# A nanobody against the helical face of a bacterial ABM domain

The surface this nanobody covers, on a bacterial ABM domain-containing protein, is mostly helical. One stretch offers leucines and glycines flanked by charged side chains. Beside it, a short proline-methionine loop leads into a serine-bearing helical turn.

Target sequence: MFMPDTCCTLVPYFEVPSENLSAFKELGPQFVEKTRNESGCVHYAFSFSGNTAHCREGYVNAEAVLAHLENVGNLLGQALKISKIVRLEVHAPASEIEKLKGPMSSLSPQYFTLEAGIRLSGA

Starting nanobody: QWQLVESGGGLVQAGGSLRLSCTASGFTLSIYDVGWYRQTAGNEREWVAFISPGGETYYADSVKGRFTISRDNAKNTVYLQMNSLKPEDTAVYYCATGRDLISFLLGIADYWGQGTPVTVSS

This is the structural model for those sequences.
Amino acid sequence: MFMPDTCCTLVPYFEVPSENLSAFKELGPQFVEKTRNESGCVHYAFSFSGNTAHCREGYVNAEAVLAHLENVGNLLGQALKISKIVRLEVHAPASEIEKLKGPMSSLSPQYFTLEAGIRLSGA
Amino acid sequence: QWQLVESGGGLVQAGGSLRLSCTASGFTLSIYDVGWYRQTAGNEREWVAFISPGGETYYADSVKGRFTISRDNAKNTVYLQMNSLKPEDTAVYYCATGRDLISFLLGIADYWGQGTPVTVSS
């Protein structure tokens, strides 16, 4: 029996100038530490390809996404003084996307509606 | 002319309480998102609390459980009730209006008040 995937995934790509890479990388562990206690976070990791930073992050629902943004909002503000988000995607069920459009509108995310997928227990 | 005026700041002992008010003139506040920020000397403003037109509230971790944001649309006013105050809460407090939650979290707002100073003594 399959359980549909209802994970709300944020897919941010940060462009980080070379002079700011070290400072940006110091923020990564701080983001992870603040996220450690979020019961609604499914996975959360920073990865880097040169001057491009990415966060692989998933949440159980839209409310968990917003709780995360509330929790890390000041850190995100610091990160964006030394970098910029060049692309943001949101992948989620249609009903969860509707909850995120207002609160996240200023970042102009591209929304991807989940149509097919499975979530395996214990992953 | 659109204005936001903060009031209610002052000197208070640690453990005490203050209620800040943010009153709009020249426009209707009830249709806007409203947030509170604070700034200590030598530092950038940090986000403190946010309330949407629909009444959804969000708080910075450092104030959660101690501060409450609310609105009284009949008085065109938003309040910040600050309880269990600590010396670390000493700052100038600003109210602001903006467009969405993420803008507020990033320190981006359309209108800012002049600020009201709060000092919490030990």

Every structure and every change in binding here comes from prediction rather than measurement. Numbering runs sequentially along each chain and follows no antibody scheme.

In the starting model, binder CDR3 residues 100 to 103 meet the target's P103 to L107 segment, while binder L105 and L106 lie against target L69, G73, L76 and L80. CDR2 and the framework surround target E70, and framework E44 and D61 form salt bridges with target K81 and K34, respectively. Each candidate carries mutations in the binder and is compared with its parent, the best design up to that point.

## CDR3 across the loop and helices

The first candidate combines D100G and L101K, and if these go ahead, the parent is predicted to remain by far the better binder. Binder D100 hydrogen-bonds to the side chains and backbone of target S105 and S106, while L101 rests on target P103 and pairs with its backbone. The candidate cannot be placed reliably. Glycine removes the carboxylate and lysine adds charge at a nonpolar contact, so either could be responsible.

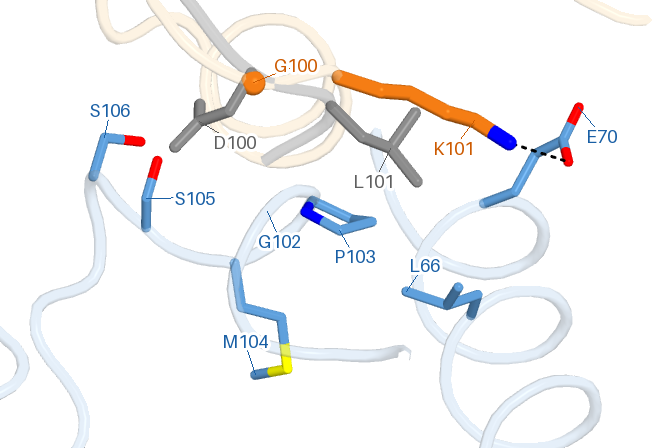
D100G and L101K near target P103, S105 and S106, with old side chains gray, new ones orange and target residues blue. Dashes in these pictures mark polar contacts in a single prediction; only those that persist from model to model count as bonds in the text.

Next is L106I, a probable improvement against this target. Leucine touches target L76 and L80, and isoleucine keeps both while adding G77. Glycine leaves a shallow spot on a helix, which the β-branched side chain may fill more neatly. This candidate becomes the parent.

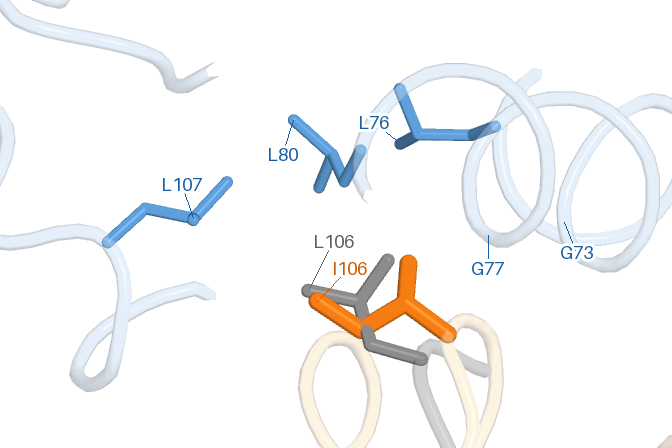
L106I beside target L76, G77 and L80.

Introduced into that parent, D100Q gives a predicted affinity that is severely compromised. No dependable model of the complex emerges to compare with aspartate's hydrogen bonds to target S105 and S106. Glutamine is longer and neutral, and I suspect it cannot fit its polar end into the same short-range arrangement.

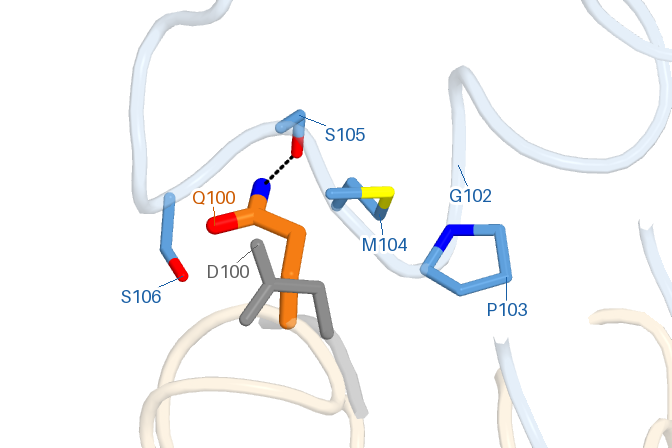
D100Q beside target P103, S105 and S106.

Evaluating L105W gives much poorer predicted binding. In the parent, binder L105 sits against target L69 and E70, whereas the tryptophan candidate has no trustworthy placement. An indole may simply be too large this close to the helix.

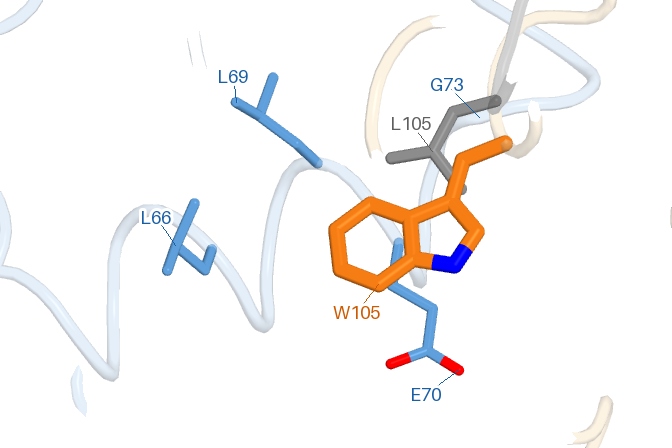
L105W near target L69, E70 and G73.

## CDR2 at target E70

If Y58G goes ahead, the parent is expected to be the better binder by a wide margin. The binder's tyrosine lies against target E70, and without it the binding position is uncertain. Glycine both removes that packing surface and loosens the backbone, and either might matter.

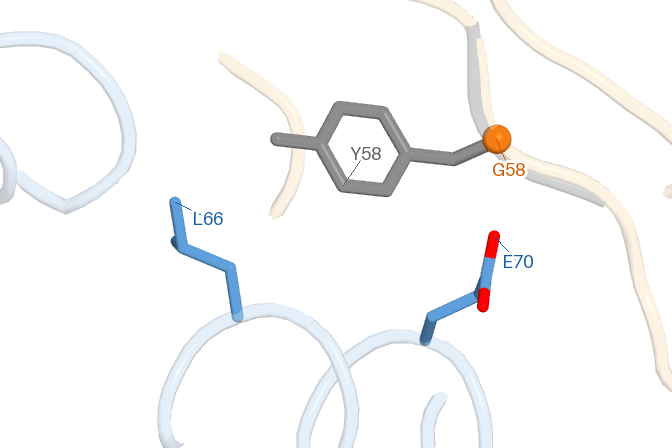
Y58G, with the variant laid onto the parent's pose, near target L66 and E70.

## CDR1 and the CDR3 contacts

I31T with I106L is a probable impairment. Binder residue 31 makes no steady target contact in either form. The nanobody adopts a different pose, in which residue 106 trades target L76, G77 and L80 for L69. The result agrees with the earlier preference for isoleucine, though I31T may contribute.

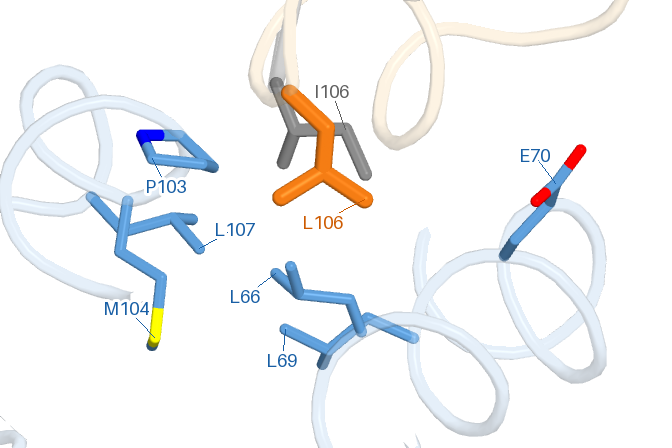
I106L, with the old binder laid onto the new pose, near target L66, L69 and L107.

Introduced together, D33S, L105I and I106L leave the computed affinity about the same. Binder residue 33 has no lasting target contact before or after. Residue 105 moves from target L69 and E70 to G73, and residue 106 loses target G77. In the framework, E44 loses its packing against target K81, and W47 its backbone hydrogen bond to target N74. Since leucine at 106 is the less favored choice on its own, one of the other mutations may be compensating. The parent stays.

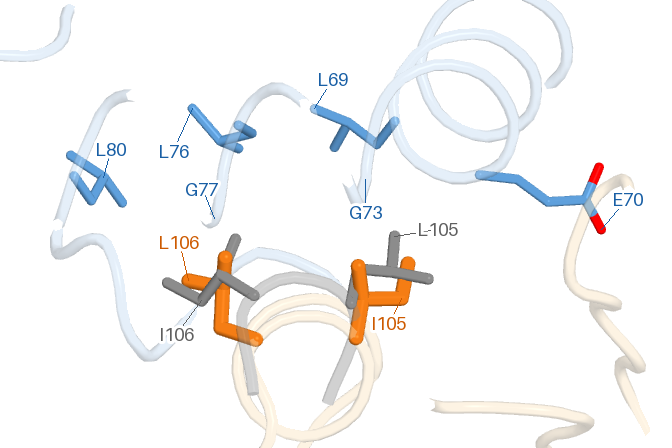
I106L and L105I along target L69, G73, L76 and L80.

L101V with S103R is predicted to give far weaker binding. In the parent, binder L101 holds target P103 through packing and a backbone hydrogen bond, while binder S103 only grazes target S106. The candidate finds no convincing pose. Valine's branching could disturb the backbone pairing, or arginine could crowd the interface, but the two effects cannot be separated.

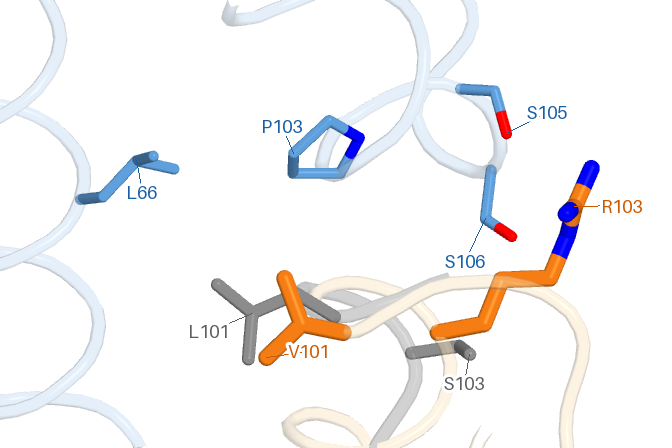
S103R and L101V, with the variant laid onto the parent's pose, near target P103, S105 and S106.

Should I31T, D33S and I106L go ahead, the parent is predicted to bind better. Neither CDR1 position engages the target steadily, before or after. Binder residue 106 keeps target L76 and L80 but loses G77, while binder I102 gains contact with target S106. The earlier candidate sharing D33S and I106L holds level, which hints that L105I helps, that I31T hurts, or both.

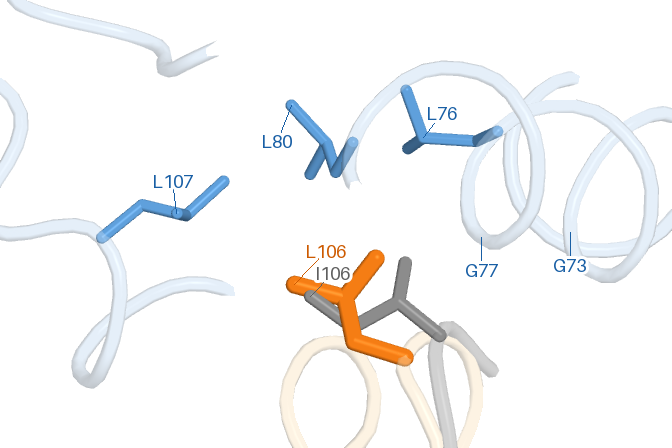
I106L facing target L76, G77 and L80.

## CDR2 and CDR3 together

Y58F with L105F is a likely impairment in the prediction. Binder F105 still touches target L69 and E70, but F58 only brushes E70, where tyrosine packed against it. Binder Y59 and K64 lose their backbone hydrogen bond and salt bridge, respectively, to that glutamate, and binder L101 loses its backbone bond to target P103. Either the missing hydroxyl or the bulkier ring at 105 may nudge the nanobody out of register.

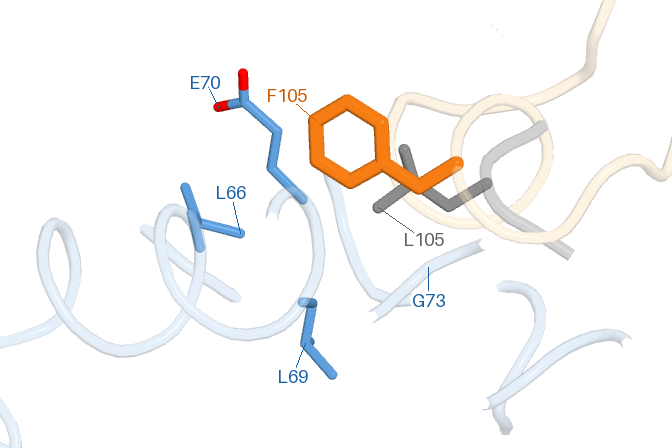
L105F against target L69 and E70.

With Y58L, L101F and I102W introduced, the modelled affinity falls sharply. The parent's Y58 and L101 contact target E70 and P103, respectively, and its I102 nestles among target L69, M104 and L107 while bonding to the backbone of P103. The new contacts cannot be read with any confidence. Tryptophan plausibly overfills that hydrophobic site, although the other two mutations could also be costly.

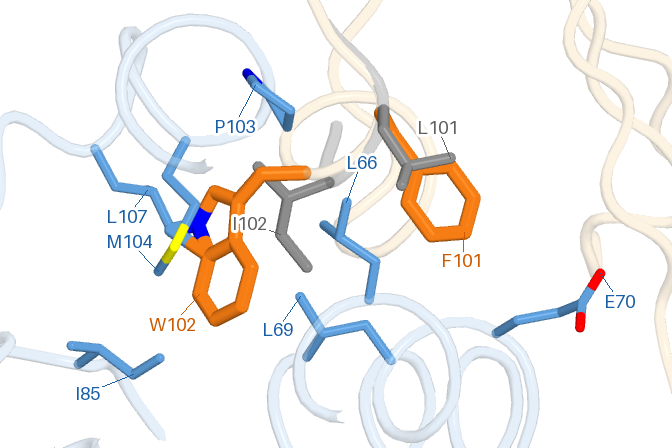
I102W and L101F near target L69, P103, M104 and L107.

Evaluating Y59R, D100S and I102L gives better predicted binding. Binder R59 keeps the hydrogen bond to target E70, a backbone interaction that does not need tyrosine. Binder S100 still touches target P103 but gives up aspartate's hydrogen bonds. Binder L102 retains the backbone pairing and the contacts with target M104 and L107, exchanging L69 for S106. Elsewhere, binder K64 gains packing against target E70, and binder I106 swaps target G77 for L107, so the G77 contact is evidently dispensable here. The contacts do not single out a cause, and all three mutations pass into the new parent.

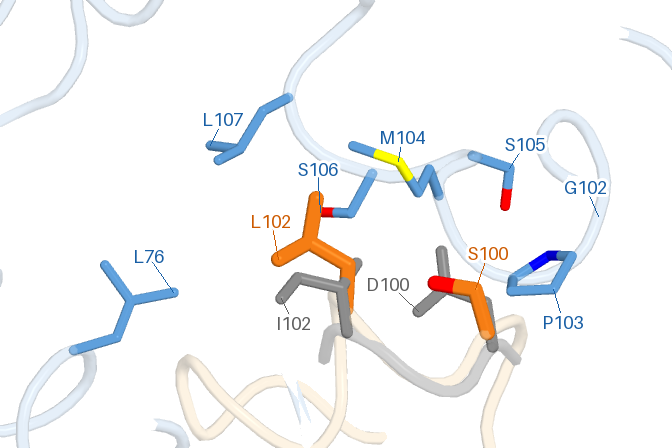
I102L and D100S beside target P103, M104, S106 and L107.

If S52T, R59Y and S100D go ahead, this parent is expected to stay much the better binder. Yet binder D100 recovers its hydrogen bonds to target S105 and S106, residue 59 keeps its backbone bond to target E70, and residue 52 has no steady target contact either way. Binder W47 gains target G73, while Y58 loses target L66 and L102 loses target S106. These small shifts hardly explain so large a drop. An indirect effect of threonine on CDR2 is possible, as is a cost of removing arginine.

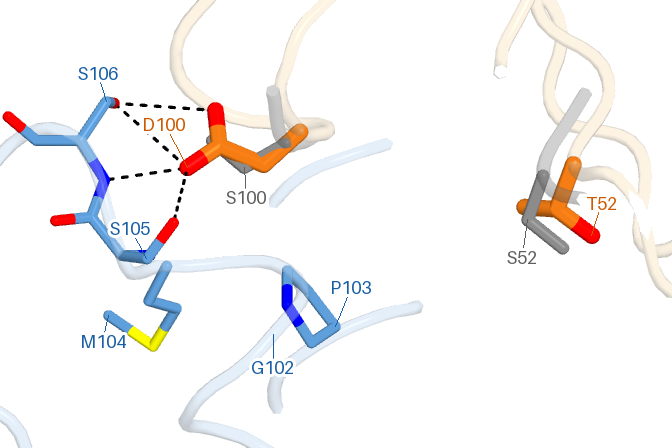
S100D and S52T, shown with target P103, S105 and S106.

S100D with L105I comes out as a probable improvement. Aspartate again adds hydrogen bonds to target S105 and S106 where serine offered only packing against P103. Binder I105 touches target L69 and G73, just as leucine does in this parent. Binder L102 shifts from target S106 to L69, and K64 loses its packing against target E70. The restored polar network is an attractive explanation, but isoleucine's shape may contribute too. Aspartate alone now seems unlikely to account for the preceding drop. Both mutations are carried forward.

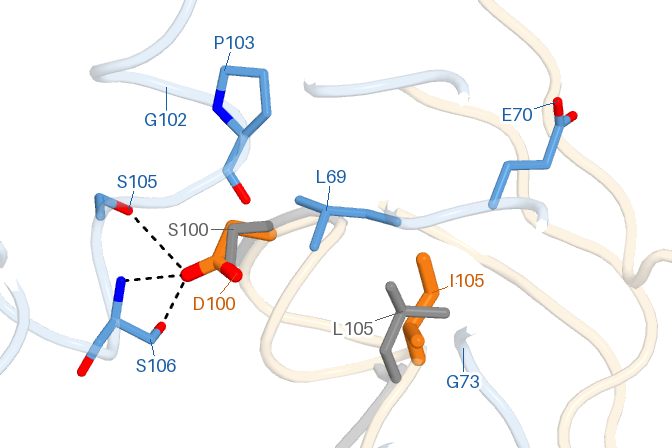
S100D and L105I with target L69, G73, S105 and S106.

Introduced into this parent, R99K and L102I reduce the predicted affinity. Binder residue 99 only skims target S106 as either arginine or lysine. Residue 102 keeps target L69, M104 and L107, along with its backbone bond to P103. The contacts do not explain the loss, and neither mutation is kept.

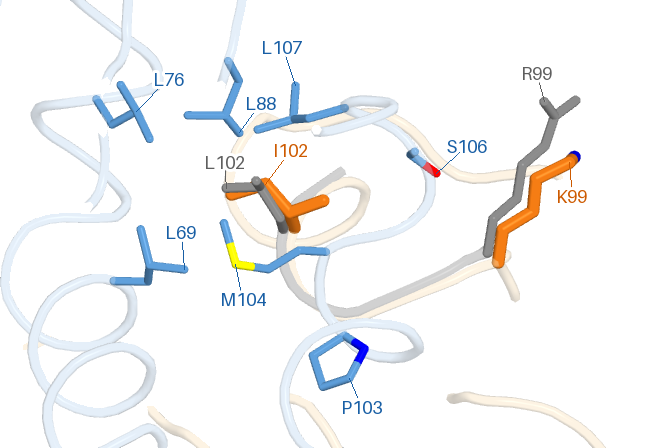
L102I and R99K near target L69, M104, S106 and L107.

## The whole interface

The best design overall is the candidate made by S100D with L105I. It differs from the start by Y59R, I102L, L105I and L106I, has a confidently modelled interface, and is predicted to bind far better.

Final nanobody: QWQLVESGGGLVQAGGSLRLSCTASGFTLSIYDVGWYRQTAGNEREWVAFISPGGETYRADSVKGRFTISRDNAKNTVYLQMNSLKPEDTAVYYCATGRDLLSFIIGIADYWGQGTPVTVSS

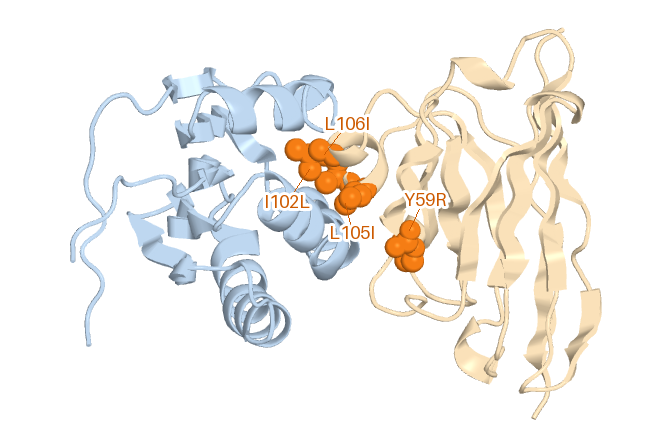
The final complex, with the target pale blue, the binder pale orange and side chains that differ from the start as orange spheres.

The predictions favor a CDR3 that combines a short polar anchor with medium-sized aliphatic side chains. Binder D100 supplies hydrogen bonds to target S105 and S106. Serine is tolerated there in one combination, whereas glutamine is strongly disfavored. Leucines at binder 101 and 102 pair with the backbone of target P103, with L102 reaching target L69, M104 and L107. Isoleucines at binder 105 and 106 cover the helical surface from target L69 to L80, although only the benefit of L106I is shown in isolation.

Around target E70, the models favor keeping binder Y58 and the backbone hydrogen bond from position 59, where the best design has arginine. Framework W47 lies against target E70 and N74, and E44 and D61 pair with target K81 and K34, though none of these three is varied. The clearest things to avoid are glycine at binder 58, glutamine at 100 and tryptophan at 105. Combinations that put an aromatic ring at 101, 102 or 105 also fare worse, suggesting that this surface rewards a close aliphatic fit more than added bulk.